The target is a stress responsive protein from Rhodospirillales, or possibly one domain of it.

Target sequence: MSVFYHVVMMKYRDGADAAFHEKVQEYCQAIQEACAGVLSYDYATNKATRSQGFDYAILARFESEDHHDAYQIDPNHVAMKTFMATQIEKMVVLDCTAS

The site is mostly helical, running from target D66 to A85 and extending to I88 and the strand after it. It mixes charged residues such as D66, D69 and K81 with nonpolar ones such as A70, I73 and V78.

The binder is an 88-residue minibinder that meets this surface with its second and third helices.

Starting sequence: SKEIEKKAIEVILENQDKLKEIYKGINMKNIDIEQAKELYKKLKPLMDEFADKLGYTEMEREIFFNLVVELYNKYSEEELKKILEELQ

In silico complex, binder last:
Amino acid sequence: MSVFYHVVMMKYRDGADAAFHEKVQEYCQAIQEACAGVLSYDYATNKATRSQGFDYAILARFESEDHHDAYQIDPNHVAMKTFMATQIEKMVVLDCTAS
Amino acid sequence: SKEIEKKAIEVILENQDKLKEIYKGINMKNIDIEQAKELYKKLKPLMDEFADKLGYTEMEREIFFNLVVELYNKYSEEELKKILEELQ
Repeated sequence: MSVFYHVVMMKYRDGADAAFHEKVQEYCQAIQEACAGVLSYDYATNKATRSQGFDYAILARFESEDHHDAYQIDPNHVAMKTFMATQIEKMVVLDCTAS
Repeated sequence: SKEIEKKAIEVILENQDKLKEIYKGINMKNIDIEQAKELYKKLKPLMDEFADKLGYTEMEREIFFNLVVELYNKYSEEELKKILEELQ
């Protein structure tokens, strides 16, 4: 069994205020509770100074790549992505199994 | 954006037969992992094909994909037609 890592680093527009981040946190909690095979799903601030403005990340671990595929159509994930889209300036995604 | 939302609704309305077939036998309120995986594997290539024709960037196609999933599951055909009129 290989853990599938899904890491998303976000650079936000200026409109991403405390209420926005709180809502994203609520979505992350809902995903963690509802999506099968989510081992962890964390919304984190980037503490590095060498962040290039990517100040927030989602750090997710799935039981398998199949669980990550299923997550793509999960209503909580879809709702979160459409909500976040208004404030995303740029993002970088890492999807992998660790070796 | 409102432009990608408009396109998502247009694609749904113009491709009802294909989407109906892809979602056949699936109840989103009671979907299991195998059904969800298979739905994604059928839907994603089709949406990528439309995104390619629309010239979408990677970010735009992700927004487009998520909007199609959300709107198709939330709204009836009649509701989508009404929303589309309001976006014109």

All structures and outcomes here are computed predictions, and real binding may differ. Each mutant carries an edit to the binder and is compared with the parent sequence, meaning the best design so far.

Q: What does E to K at position 70 do?

A: The mutant ranks better and becomes the parent sequence. The glutamate, in helix 3, lies against target V78 and hydrogen-bonds to T82, while lysine only grazes them. These contacts do not explain the gain.

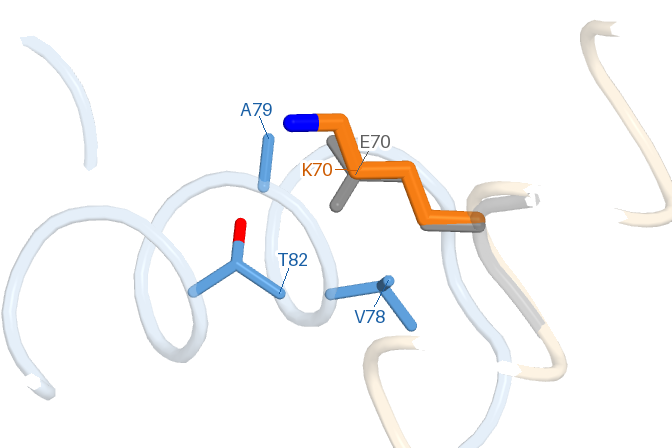
E to K at position 70, with the old side chain in gray, the new one in orange, and target V78, A79 and T82 in blue. Here and below, any dashes link polar atoms that lie close in one sampled model; the discussion ignores those that don't recur across predictions.

Q: How does N to D at position 66 fare?

A: It ranks far worse. Asparagine rests against target K81 from helix 3, and aspartate adds a salt bridge to that lysine, but binder E62 loses its packing there. The two carboxylates may compete for one partner and repel each other.

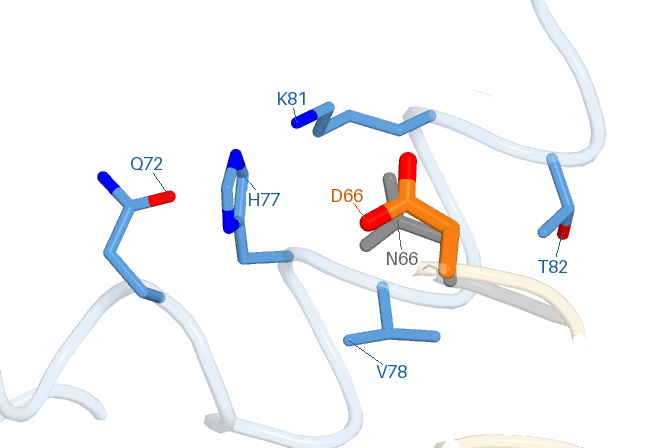
N to D at position 66, with target V78, K81 and T82.

Q: What about M to W at position 59?

A: This edit is predicted to weaken binding. Methionine, in helix 3, touches target I88, and tryptophan also reaches K81, A85 and M91. However, binder E62 and L67 lose their packing against target K81 and T82, respectively, so the bulky ring may be displacing the helix.

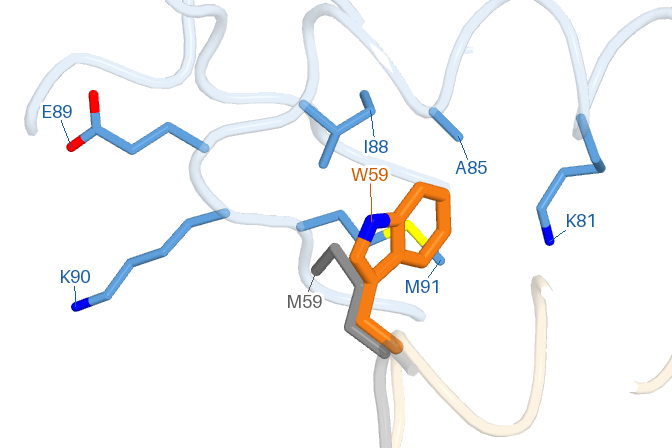
M to W at position 59, with target K81, A85, I88 and M91.

Q: What happens with E to Q at position 62?

A: The mutant ranks worse. This helix 3 glutamate forms a salt bridge with target K81, whereas neutral glutamine finds no lasting partner. Binder M28 picks up target P75 and binder L67 leaves target T82, but the missing charge pair is the likeliest cause.

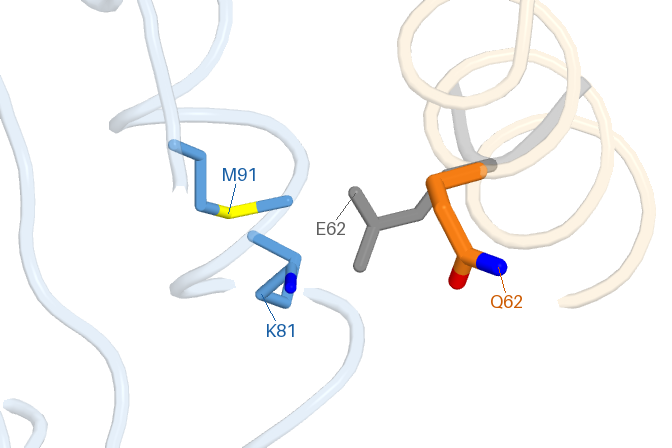
E to Q at position 62, with target K81 and M91.

Q: How does I to V at position 33 compare?

A: It ranks better, and the edit is carried forward. Isoleucine, in helix 2, contacts target A36, H67 and A70, while valine keeps only H67. A branched side chain one carbon smaller may fit more comfortably, though the contacts alone do not show why.

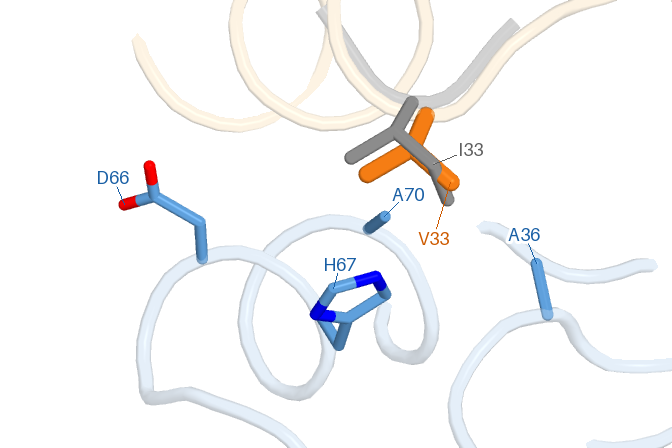
I to V at position 33, with target A36, H67 and A70.

Q: What comes of E to F at position 62?

A: Binding is predicted to weaken. Phenylalanine lies against target K81 and M91 but cannot form the glutamate's salt bridge. Binder N66 gains a hydrogen bond to target K81, and binder V69 loses target I73. Nonpolar surface seems a poor substitute for the charge.

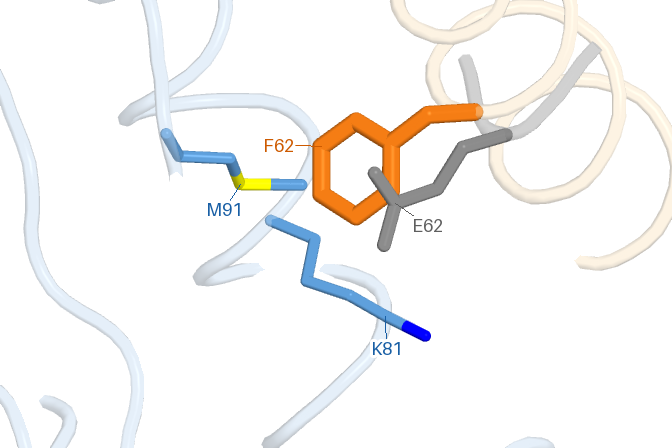
E to F at position 62, with target K81 and M91.

Q: And A to N at position 36?

A: This mutant ranks far worse. Both side chains sit against target A70 and I73, so the partners are unchanged. Helix 2 probably approaches too closely here to accommodate a larger, polar group.

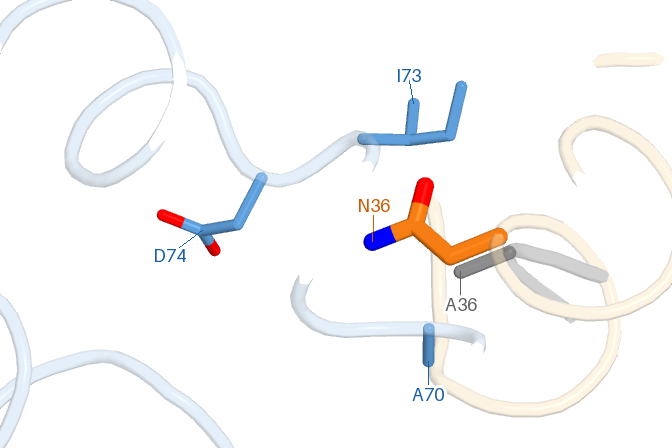
A to N at position 36, with target A70, I73 and D74.

Q: What is the effect of V to A at position 33?

A: It is predicted to weaken binding greatly. Valine rests on target H67, while alanine only skims A36, H67 and A70. Binder K37 and V69 lose contact with target D69 and I73, respectively. Binder E34 no longer sits near the like-charged target D66, but any relief is apparently outweighed by the lost packing.

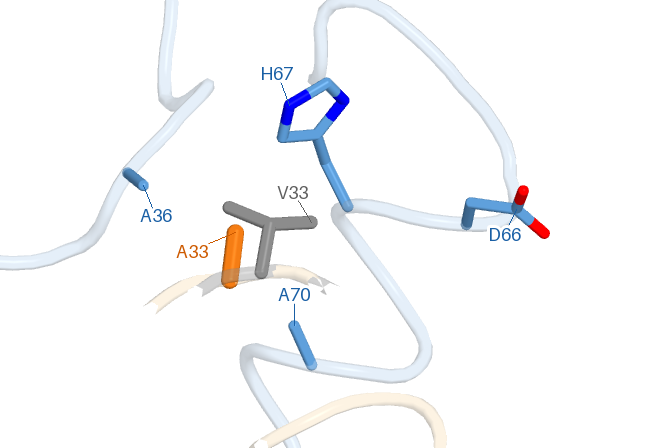
V to A at position 33, with target A36, D66, H67 and A70.

Q: Where does V to A at position 69 land?

A: It ranks about the same, and the parent sequence keeps valine. In helix 3, valine touches target I73 and V78, while alanine reaches only V78. Binder K70 also settles against V78, which may offset the loss.

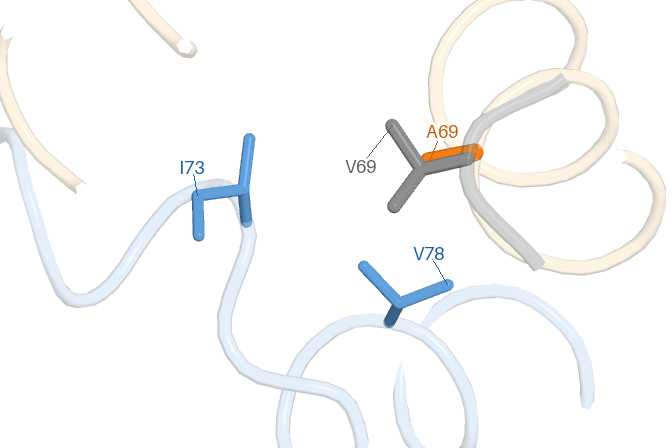
V to A at position 69, with target I73 and V78.

Q: With binder V33 in place, what does E to Q at position 62 do?

A: It again ranks worse. The salt bridge to target K81 disappears, and glutamine merely brushes M91. No other contacts are lost this time, which points more directly to the charge.

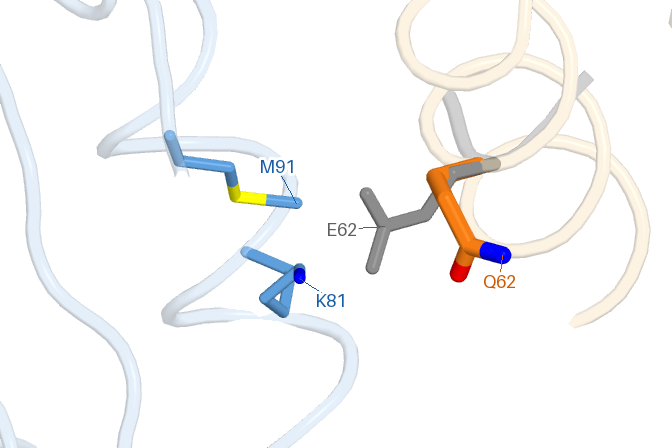
E to Q at position 62, with target K81 and M91.

Q: How about V to Y at position 69?

A: The mutant ranks far worse. Tyrosine keeps valine's contacts with target I73 and V78 and adds a hydrogen bond to the I73 backbone. Binder K70 gains target V78, but binder E62 loses its packing on target K81. The large ring may prop the helix out of position.

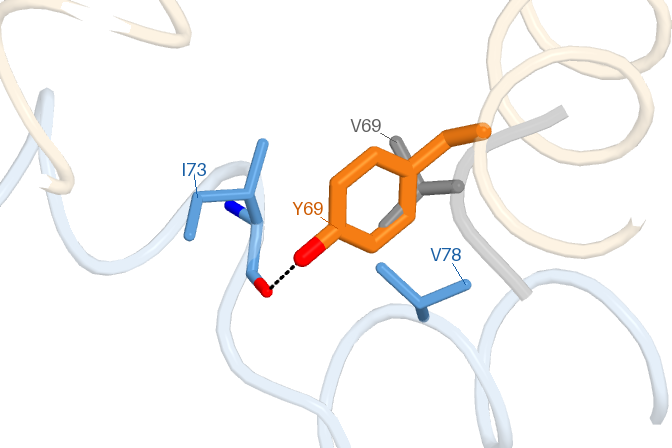
V to Y at position 69, with target I73 and V78.

Q: What follows from I to L at position 63?

A: The edit is predicted to strengthen binding and joins the parent sequence. Isoleucine, in helix 3, touches target A85, while leucine spans T82 and A85, and binder K70 now rests on target V78. The two side chains are the same size, so leucine's branching farther from the backbone likely gives the better fit.

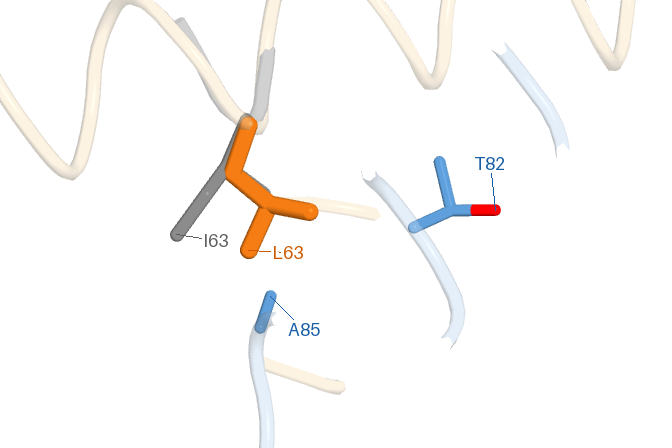
I to L at position 63, with target T82 and A85.

Q: How does L to R at position 67 turn out?

A: It ranks far worse. Leucine sits against target T82, but with arginine the binder cannot be placed reliably, leaving no new contacts to interpret. One possibility is that a long, charged side chain is hard to bury here.

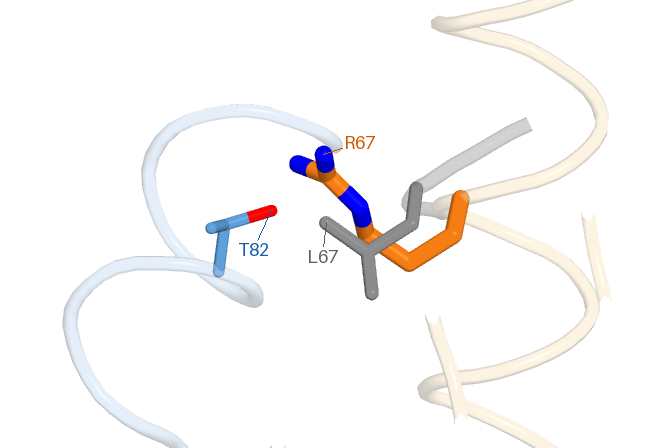
L to R at position 67, with target T82.

Q: With binder L63 in place, what does V to Y at position 69 do?

A: Predicted binding again weakens sharply. Tyrosine retains target I73 and V78 and makes the same backbone hydrogen bond. Binder N66 shifts from target K81 to V78, while binder L39 and L67 lose target I73 and T82, respectively. That pattern also suggests crowding.

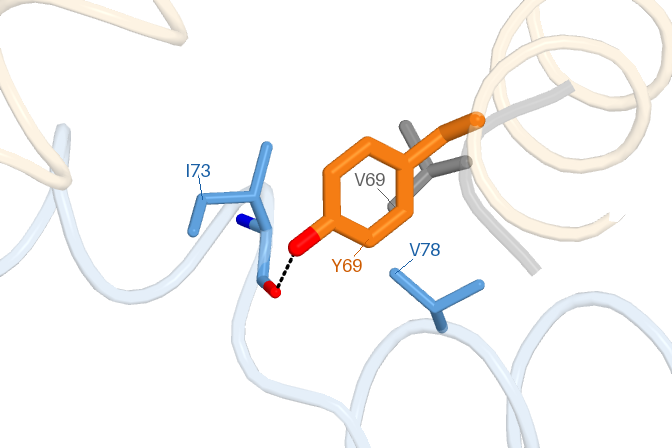
V to Y at position 69, with target I73 and V78.

Q: What about E to K at position 49?

A: The ranking is essentially unchanged, and the edit is not kept. Neither residue at this helix 2 position makes a lasting contact with the target, which probably explains why reversing the charge matters so little.

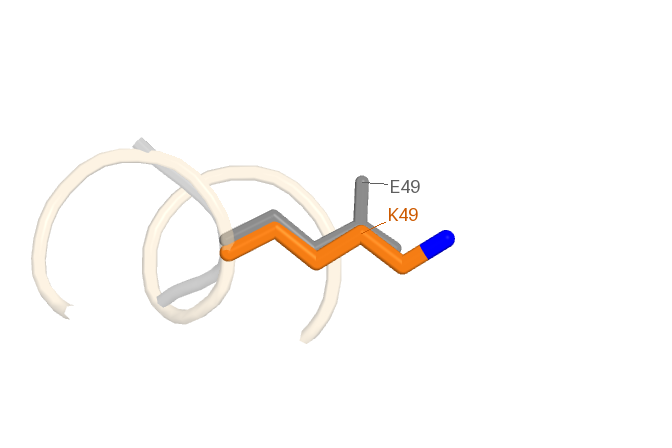
E to K at position 49, with no target residue near enough to draw.

Q: How does A to T at position 36 fare?

A: It ranks far worse. Threonine touches target A70 and I73 just as alanine does, but binder K37 loses target D69. Together with the asparagine mutant, this suggests little tolerance for added bulk or polarity.

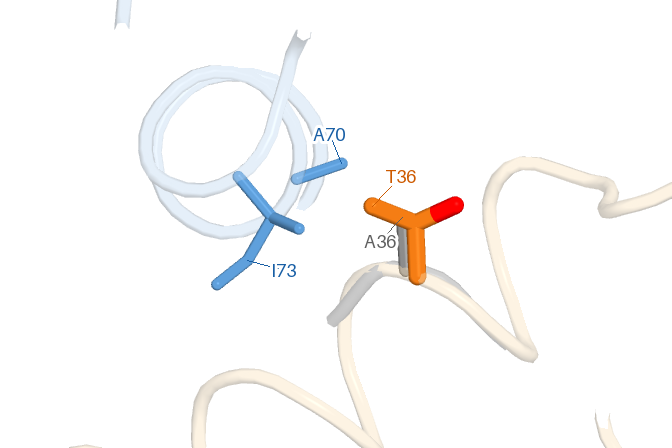
A to T at position 36, with target A70 and I73.

Q: What happens with Y to N at position 40?

A: The edit is predicted to weaken binding. Tyrosine, in helix 2, covers target D69, Q72 and I73, while asparagine no longer reaches D69. The broad ring probably supplies surface that a short amide cannot.

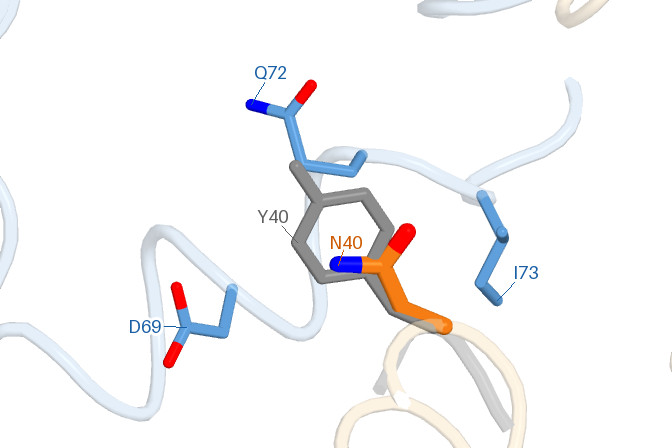
Y to N at position 40, with target D69, Q72 and I73.

Q: What does E to K at position 62 do?

A: This mutant ranks far worse. Lysine gives up the salt bridge to target K81 and makes only glancing contact with M91. Reversing the charge costs more than removing it, plausibly because attraction turns into repulsion.

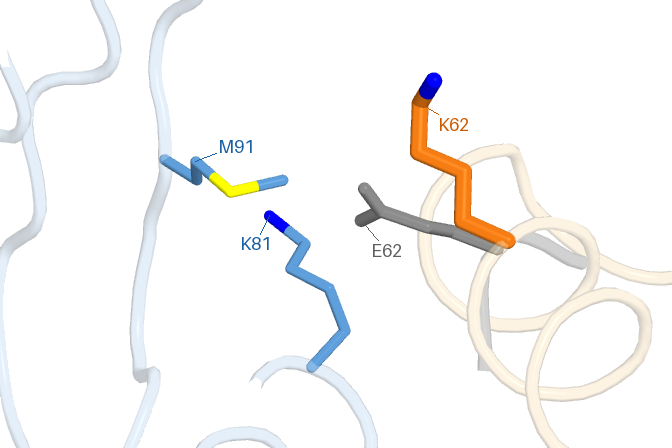
E to K at position 62, with target K81 and M91.

The best design combines E to K at position 70, I to V at position 33 and I to L at position 63. It ranks far better than the start, and its interface is predicted with confidence.

Final sequence: SKEIEKKAIEVILENQDKLKEIYKGINMKNIDVEQAKELYKKLKPLMDEFADKLGYTEMERELFFNLVVKLYNKYSEEELKKILEELQ

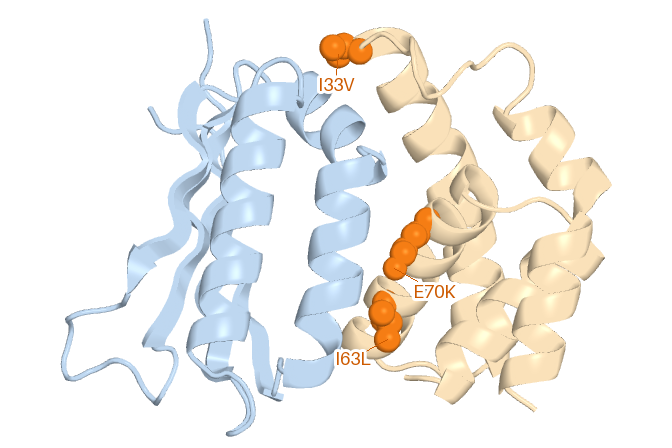
The final complex, with the target in pale blue, the binder in pale orange and side chains that differ from the start as orange spheres.

The predictions favor a binder that fits closely over target I73, V78, T82 and A85 and offers K81 a well-placed negative charge. On binder helix 2, that means valine at 33, a small alanine at 36 and a broad tyrosine at 40. On helix 3, it means glutamate at 62, leucines at 63 and 67, neutral asparagine at 66, valine or alanine at 69, and lysine over glutamate at 70. Binder K37 pairs with target D66, and binder L39 and F65 rest on target I73, though no mutant tests those positions.

The predictions disfavor extra bulk at binder positions 36, 59 and 69, trimming 33 to alanine, removing or reversing the charge at 62, and placing aspartate at 66 or arginine at 67. A new hydrogen bond or salt bridge can come with a much worse ranking, so weigh each edit by what happens across the whole interface.